# A helical minibinder against a phage Gp9 family protein

The starting design is a 63-residue minibinder of four helices, modelled with its second helix lying across a phage Gp9 family protein from Lactobacillales.

Target sequence: MSFKPIPKRILIHEVNYTPFTKSTSGWGGDSKAKSQLIKKVRFEPSKTVRKTNTNEEKLIKGTLFIDGKYSEPFIELEVKSVIEYKGEKLIVESCDPIYGRKDTPHHYEVTLI

Starting design: SPEEERDERLLAVFHEVARALGISEDTIRIVEPYTLSMADSVDELRAFMQSEEFRARVRRYAQ

Structure prediction before any mutation:
Amino acid sequence: MSFKPIPKRILIHEVNYTPFTKSTSGWGGDSKAKSQLIKKVRFEPSKTVRKTNTNEEKLIKGTLFIDGKYSEPFIELEVKSVIEYKGEKLIVESCDPIYGRKDTPHHYEVTLI
Amino acid sequence: SPEEERDERLLAVFHEVARALGISEDTIRIVEPYTLSMADSVDELRAFMQSEEFRARVRRYAQ
Repeated sequence: MSFKPIPKRILIHEVNYTPFTKSTSGWGGDSKAKSQLIKKVRFEPSKTVRKTNTNEEKLIKGTLFIDGKYSEPFIELEVKSVIEYKGEKLIVESCDPIYGRKDTPHHYEVTLI
Repeated sequence: SPEEERDERLLAVFHEVARALGISEDTIRIVEPYTLSMADSVDELRAFMQSEEFRARVRRYAQ
């Protein structure tokens, strides 16, 4: 089983990321004005209802792929943070690291609600 | 480049096999990035798409 980067040709999207912890920062770290552009990602819209660990049903509105080699930057996203794609704002439900052969994540799969 | 040509071939084979397995287009798109990271050759891709790991991911995202 190989662990190569997600092919660059499908990493064609950009999203704006506003971290949850930085959104509560004081005036010097205005988190609302400090959204971060993440380039070369893959956003896949969906309308899938899934149950959480607490049996709560949630509508999953998309899955975001952030690749360790090609995405700019490569960062783990905080749960409850905001992802904006083409004017639509979604909330990070989970950010799952996917490991290859190394101890560092190969990519992230981000579930958005 | 040879890498780009490989990735184009892998993409074409992935879609061919996924459709032959009856996987919906929405699910195909969601599992595509992960699946393409698992293989460097058509043979590896076909083997992975017959694995329980691939089937489990399809079930996770199937509607």

Binder helix 2 sets Pro33 against the target's Ile6, Ile10 and Phe65, and ends in backbone hydrogen bonds to the target's N-terminal segment. Helix 1 meets target Lys4, Pro7, Arg9 and Ile10, while helix 4 reaches the strands bearing target Arg50 and Glu109.

All structures and binding changes here are computed predictions, not measurements. Each round mutates the incumbent, the best design so far, and mutations are carried forward only when the variant displaces it.

## The central patch and its charged flanks

Round 1 makes P33E/Y61W. Binder Pro33 occupies the hydrophobic patch around target Phe65, and Tyr61 rests on target Arg50 while hydrogen-bonding to Glu109. Of the two designs, the incumbent is by far the better predicted binder. The variant cannot be placed reliably; a charge on that patch is a plausible cause, though the tryptophan may share the blame.

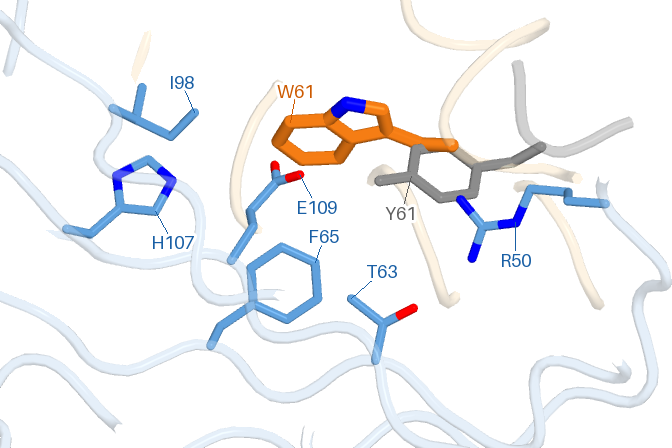
Y61W laid onto the earlier design's pose, with the old side chain gray, the new one orange and target residues, including Arg50 and Glu109, blue. Dashes in these pictures mark polar contacts in a single prediction; the discussion ignores those that don't recur across predictions.

Round 2, D7F/Y61E, replaces the same tyrosine along with Asp7, which pairs with target Lys4 and touches Pro7. The model says this weakens the interface. No dependable pose emerges, but losing a salt bridge and bringing an acid toward target Glu109 could both be costly.

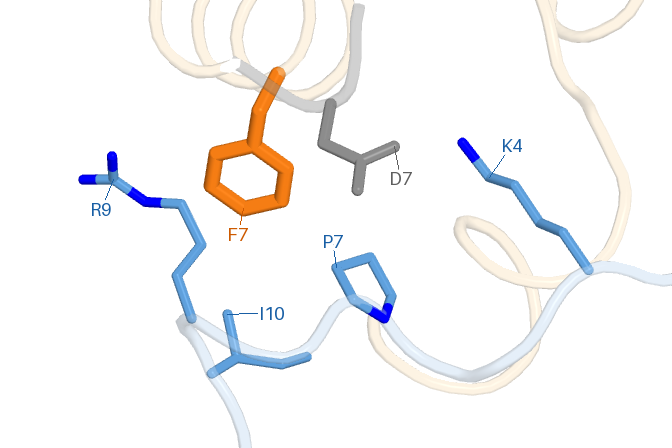
D7F beside target Lys4, Pro7, Arg9 and Ile10.

In round 3, E8A replaces a glutamate that lies against target Arg9 in a salt bridge. The mutation seems to help predicted binding, and the variant becomes the incumbent. Ala8 only grazes the arginine, so the contacts do not explain the gain.

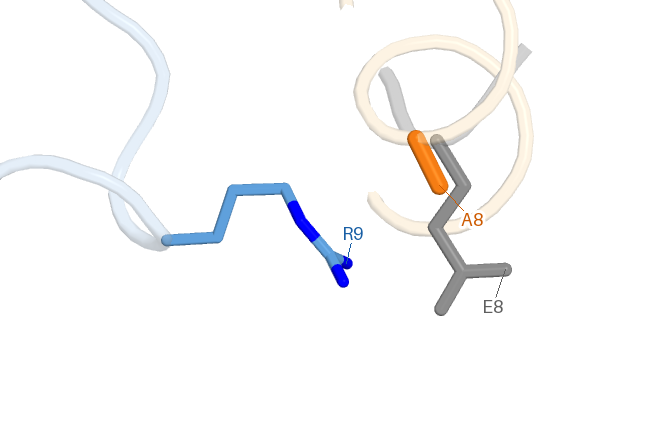
E8A beside target Arg9.

Round 4 tries R6M/Q63M. Arg6 sits against the similarly charged target Lys4, and Gln63 brushes target Thr48, Val49 and Arg50. Here the pair lowers computed binding. Met63 settles on target Thr48, while Met6 finds no lasting partner; the arginine's packing may have been worth its repulsion, although neither mutation is tested alone.

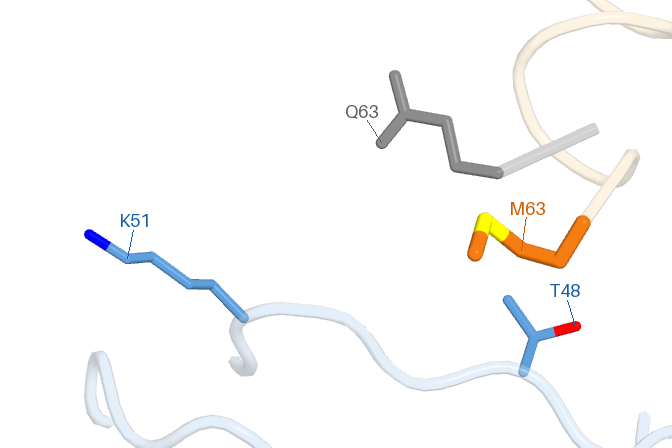
Q63M with target Thr48 and Lys51.

Round 5 combines S37I/D40W/R57I. Ser37 bonds backbone to backbone with target Lys4, Asp40 lightly touches that lysine, and Arg57 pairs with target Glu109. Following these mutations, the target is expected to be bound far worse than by the incumbent. The pose is uncertain, leaving both the added bulk and the missing salt bridge as suspects.

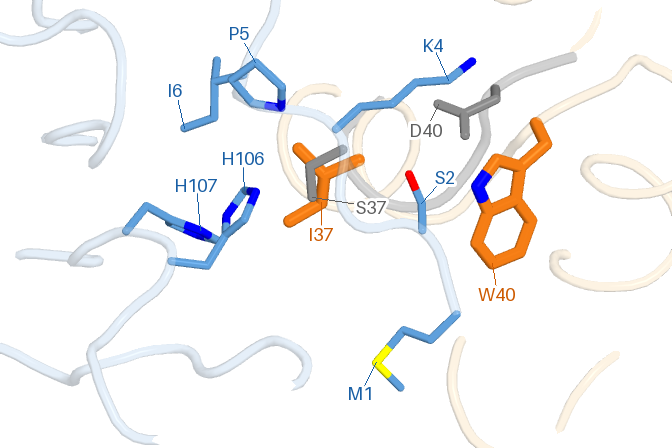
S37I and D40W near target Ser2, Lys4, Ile6 and His106.

## The acidic strand residues

Round 6 makes Y61K, exchanging the tyrosine that contacts target Arg50 and Glu109. With lysine in the sequence, predicted affinity is about unchanged, and the incumbent stays. Lys61 forms a salt bridge with target Glu109 but approaches the positive Arg50, so gain and cost may cancel.

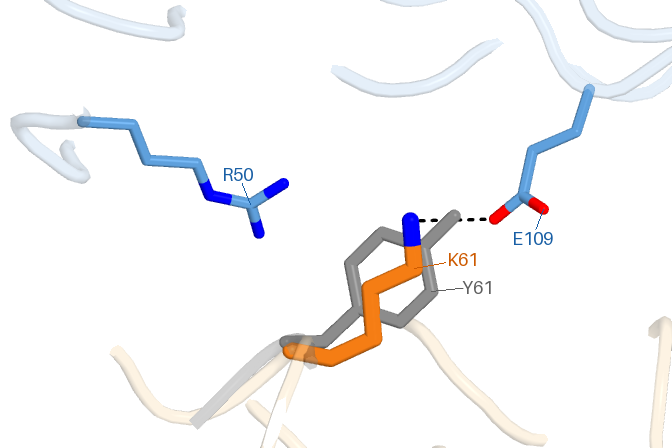
Y61K with target Arg50 and Glu109.

In round 7, R29G removes a side chain that lies along target Glu44 and pairs with its charge. Between incumbent and variant, the prediction prefers the incumbent. Gly29 hardly reaches the glutamate, and binder Glu32 loses its packing against target Ile10, suggesting that the arginine helps seat helix 2 in this particular sequence.

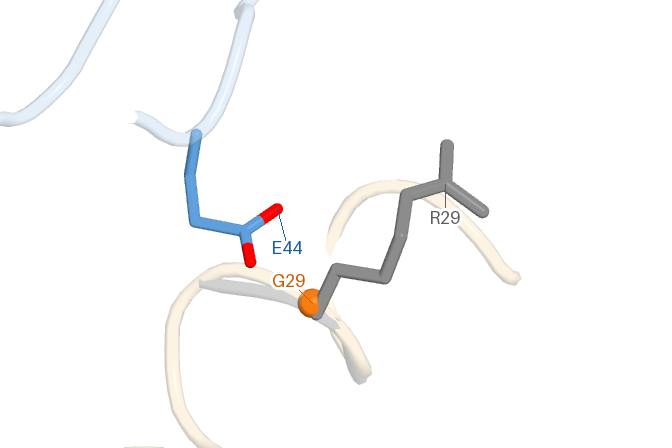
R29G beside target Glu44.

## Helix 2 and the target's N-terminal segment

Round 8 tests L36I/Y61I. Leu36 touches target Pro7 and hydrogen-bonds through its backbone to Lys4, while Tyr61 again contacts target Arg50 and Glu109. According to the model, the interface weakens. There is no trustworthy pose, but β-branched isoleucine suits helices less well than leucine and cannot replace the tyrosine's hydrogen bond.

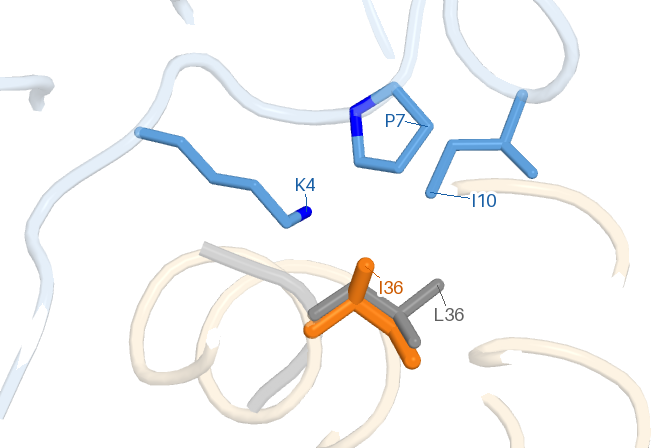
L36I with target Lys4, Pro7 and Ile10.

Round 9, P33Y/L36V, alters the proline on the hydrophobic patch and the leucine on target Pro7. In the prediction, this appears to hurt binding badly. The variant finds no convincing placement, perhaps because tyrosine is too large for the patch, valine is too short, or both.

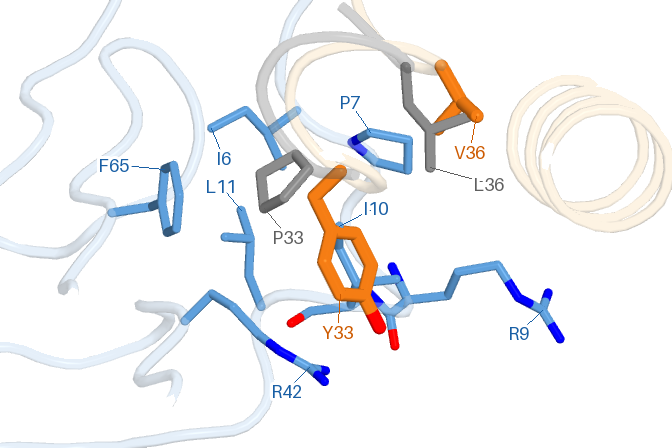
P33Y and L36V laid onto the earlier design's pose, near target Ile6, Pro7, Ile10 and Phe65.

Round 10 introduces D26Q/S37T. Asp26 has no consistent target contact, and Ser37 offers its backbone bond to target Lys4. Here predicted binding rises greatly, and both mutations join Ala8 in a new incumbent. Gln26 lies against target Ser46 and hydrogen-bonds to Thr48. Thr37 makes backbone bonds with target Phe3 and Lys4 and nestles against Ile6 and His106. Glutamine's longer reach and threonine's extra methyl group plausibly secure opposite ends of helix 2, though their shares cannot be separated.

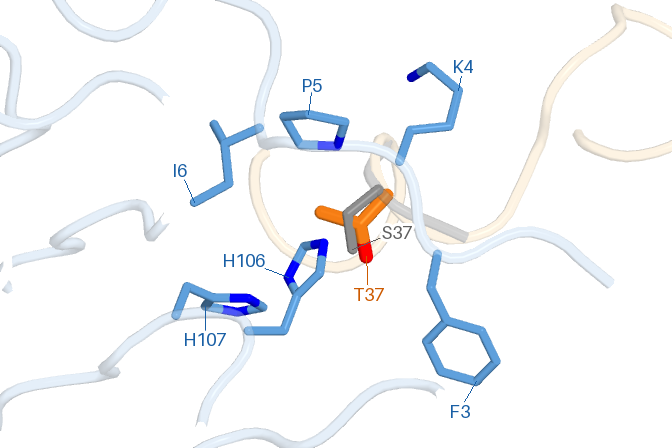
S37T among target Phe3, Lys4, Ile6 and His106.

In round 11, P33L alone changes the residue touching target Ile6, Ile10 and Phe65. Afterwards, the target is predicted to be held far less well. No reliable pose results. Since leucine is also nonpolar, the site probably depends on proline's compact shape or backbone geometry.

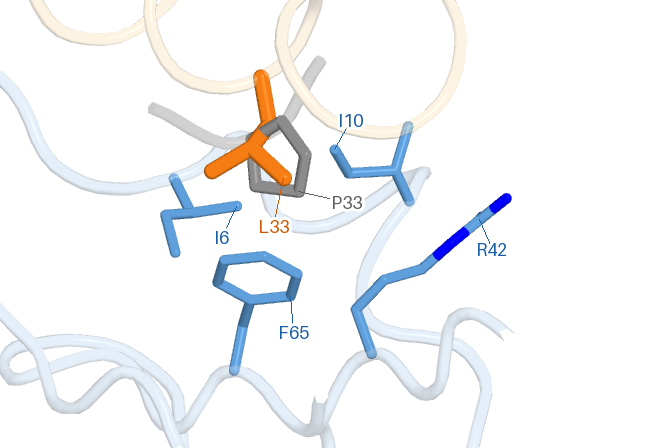
P33L with target Ile6, Ile10, Arg42 and Phe65.

Round 12 makes L36S at the leucine contacting target Pro7 and Lys4. Once serine is in place, expected affinity is much lower. Ser36 touches target Lys4 and bonds to its backbone but gives up Pro7, while binder Leu11 and Arg29 lose their packing against target Ile10 and Glu44, respectively. The leucine thus seems to support the fit well beyond its own position.

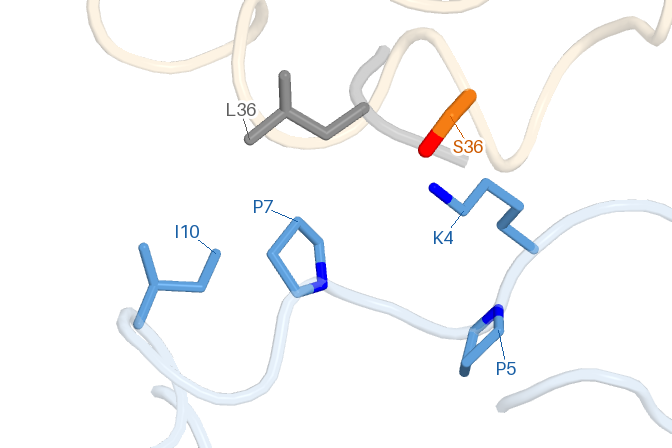
L36S with target Lys4, Pro5, Pro7 and Ile10.

## The strand surface opposite helices 2 and 4

Round 13 combines L10M/R29G/Y61L. Leu10 skims target Lys4, Arg29 pairs with target Glu44, and Tyr61 engages target Arg50 and Glu109. Of the two designs, the incumbent is predicted to bind much better. Met10 and Gly29 make only glancing contact, Leu61 makes none that persists, and binder Leu36 loses its backbone bond to target Lys4. Giving up contacts with both glutamates at once may account for the drop.

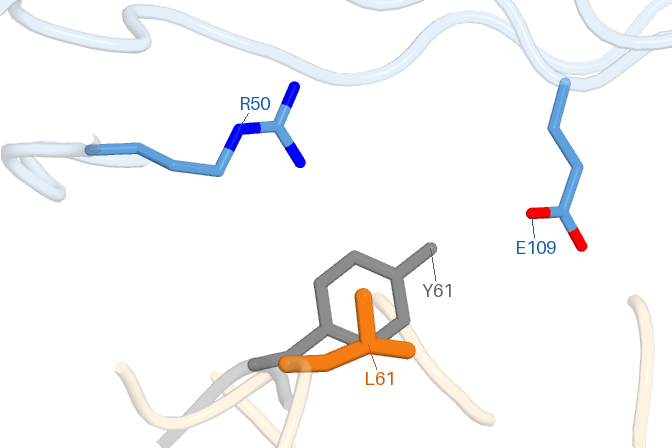
Y61L with target Arg50 and Glu109.

Round 14 tries Y34R/E44D. Tyr34 leans on target Ile98, and the binder's own Glu44 brushes target Met1 and Ser2. The model reports a weaker interface. Arg34 touches target Ile98 and His107 and gains a salt bridge to Glu109, while Asp44 disengages. These contacts do not readily explain the loss, though an aromatic ring may suit the isoleucine better.

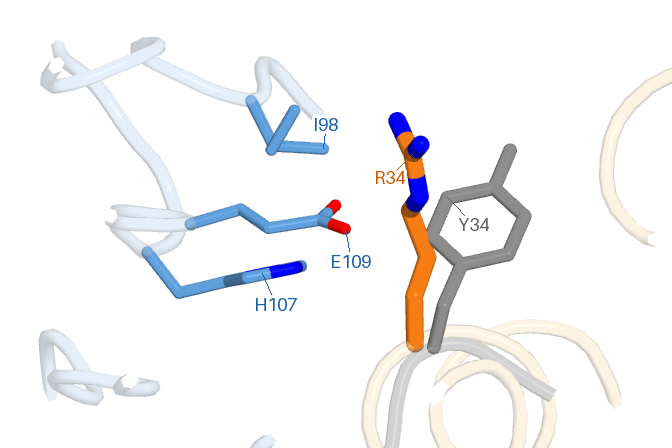
Y34R with target Ile98, His107 and Glu109.

Round 15, I30V/A39M, changes two residues in light contact: Ile30 with target Glu44, Ser46, Thr63 and Phe65, and Ala39 with target Ser2 and Lys4. The pair looks very harmful to modelled binding. Without a credible pose the cause is unclear; either residue might help maintain the binder's own shape.

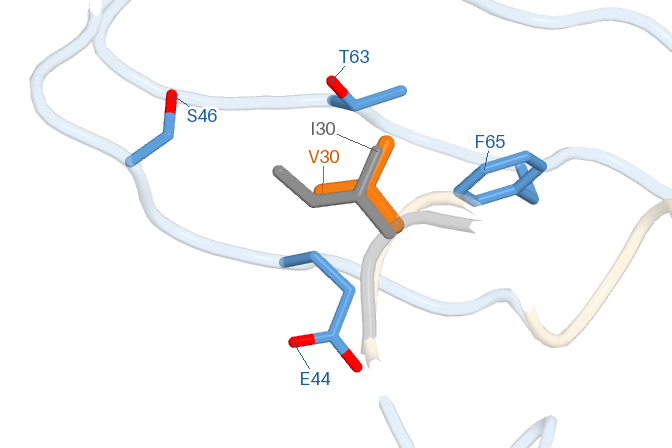
I30V with target Glu44, Ser46, Thr63 and Phe65.

## From target Ile10 to the N-terminus

Round 16 makes A8D/L11I/R29G. In the incumbent, Ala8 rests on target Arg9, Leu11 covers target Arg9 and Ile10, and Arg29 pairs with target Glu44. Here the mutations raise predicted binding, and all three are carried forward. Asp8 forms a salt bridge with target Arg9, Ile11 lies against that arginine, and Gly29 scarcely meets target Glu44. Binder Gln26 also gains a hydrogen bond to the backbone of target Lys47. Because R29G alone is unfavorable in round 7, its companions may outweigh its cost, or glycine may let the helix settle differently now that Gln26 is present.

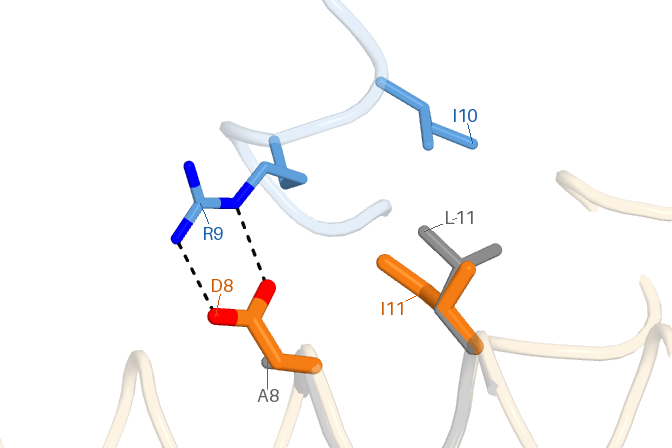
L11I and A8D with target Arg9 and Ile10.

Round 17 tests E32Y/Y34L/L36A. Glu32 grazes target Ile10, Tyr34 covers target Ile98, and Leu36 meets target Pro7. Following the change, the target is expected to be bound far more weakly. Tyr32 gains packing against target Ile10 and Ala36 still touches Pro7, but Leu34 barely reaches target Ile98 and binder Ile11 leaves target Arg9. Smaller side chains at 34 and 36 may cost more than the new ring supplies.

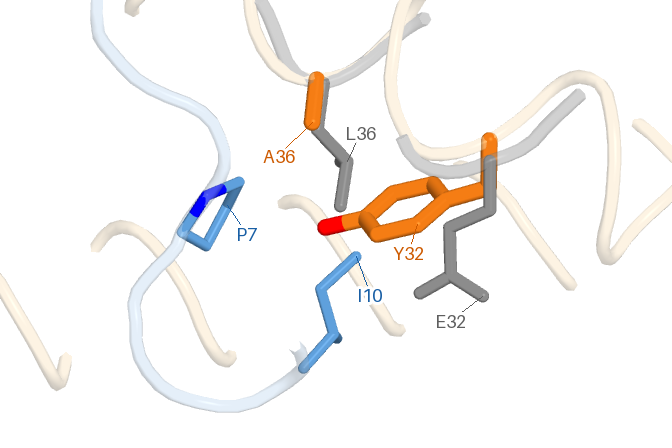
L36A and E32Y with target Pro7 and Ile10.

Round 18 introduces E3A/A39L/E44S. Glu3 has no regular partner on the target, while Ala39 and binder Glu44 skim its N-terminal segment. With these mutations in place, computed affinity is far lower. Leu39 only brushes target Lys4, and Ala3 and Ser44 make no stable contact. Binder Asp8 and Met38 gain some packing, but Ile11 releases target Arg9 and Gln26 loses its bond to target Lys47, suggesting an indirect shift in seating.

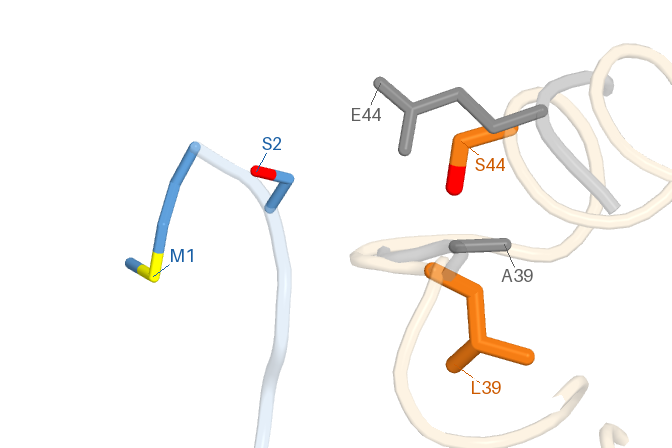
A39L and E44S near target Met1 and Ser2.

Round 19 makes T37S/D40G. Thr37 bonds to target Lys4 and sits against Ile6 and His106, while Asp40 touches and hydrogen-bonds to target Ser2. Of the two designs, the better predicted binder is the incumbent. Ser37 keeps the backbone bond but loses the packing, and Gly40 retains only faint contact. New contacts from binder Glu3 to target Tyr70 and from Met38 to target Ser2 and Phe3 apparently do not compensate. This fits a role for threonine's methyl group without isolating it.

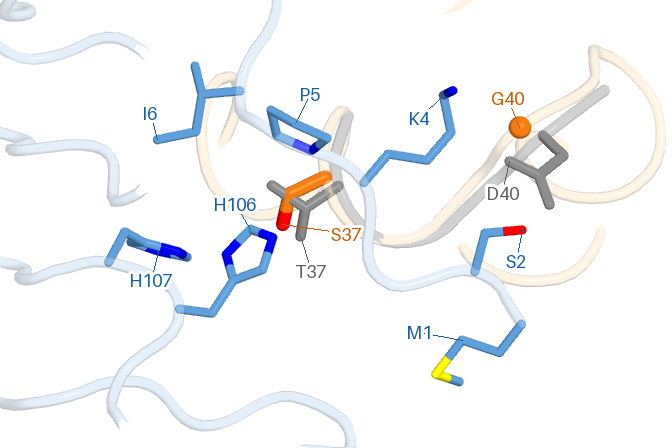
T37S and D40G near target Ser2, Lys4, Ile6 and His106.

## The interface as a whole

The best design is the round 16 variant, which differs from the start by E8D/L11I/D26Q/R29G/S37T. It is predicted to bind far better than the start, with a confidently modelled interface.

Final design: SPEEERDDRLIAVFHEVARALGISEQTIGIVEPYTLTMADSVDELRAFMQSEEFRARVRRYAQ

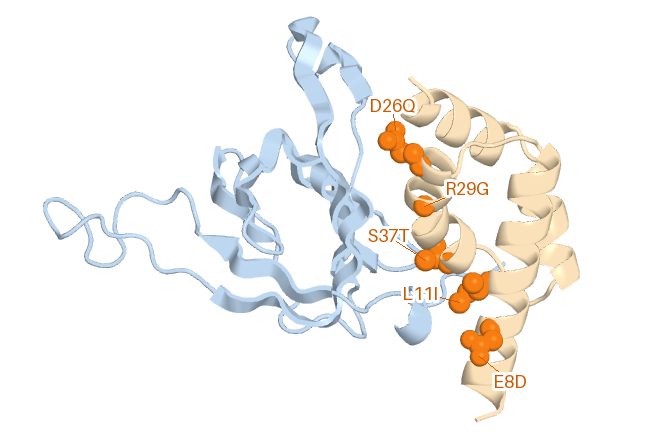
The final complex, with the target pale blue, the binder pale orange and side chains that differ from the start as orange spheres.

The predictions favor an interface built on binder helix 2. Single mutations give the firmest support to a compact proline at 33, against target Ile6, Ile10 and Phe65, and a nonpolar leucine at 36, against target Pro7. Combined mutations support an aromatic residue at 34 over target Ile98, a threonine at 37 that adds packing to its backbone bond, and a glutamine at 26 that reaches target Lys47 and Thr48.

On the flanks, the favored design uses complementary polar groups: binder Asp7, Asp8 and Asp40 meet target Lys4, Arg9 and Ser2, while binder Arg57 and Tyr61 meet target Glu109. Position 61 appears to want a hydrogen-bond donor of suitable shape, with lysine serving about as well as tyrosine. A salt bridge alone does not guarantee a better prediction, as positions 8 and 34 show, and the value of binder Arg29 may depend on context. The predictions argue against replacing Pro33 or shrinking Leu36 and, less certainly because other mutations accompany them, against enlarging Ala39 or placing an acidic or aliphatic side chain at 61.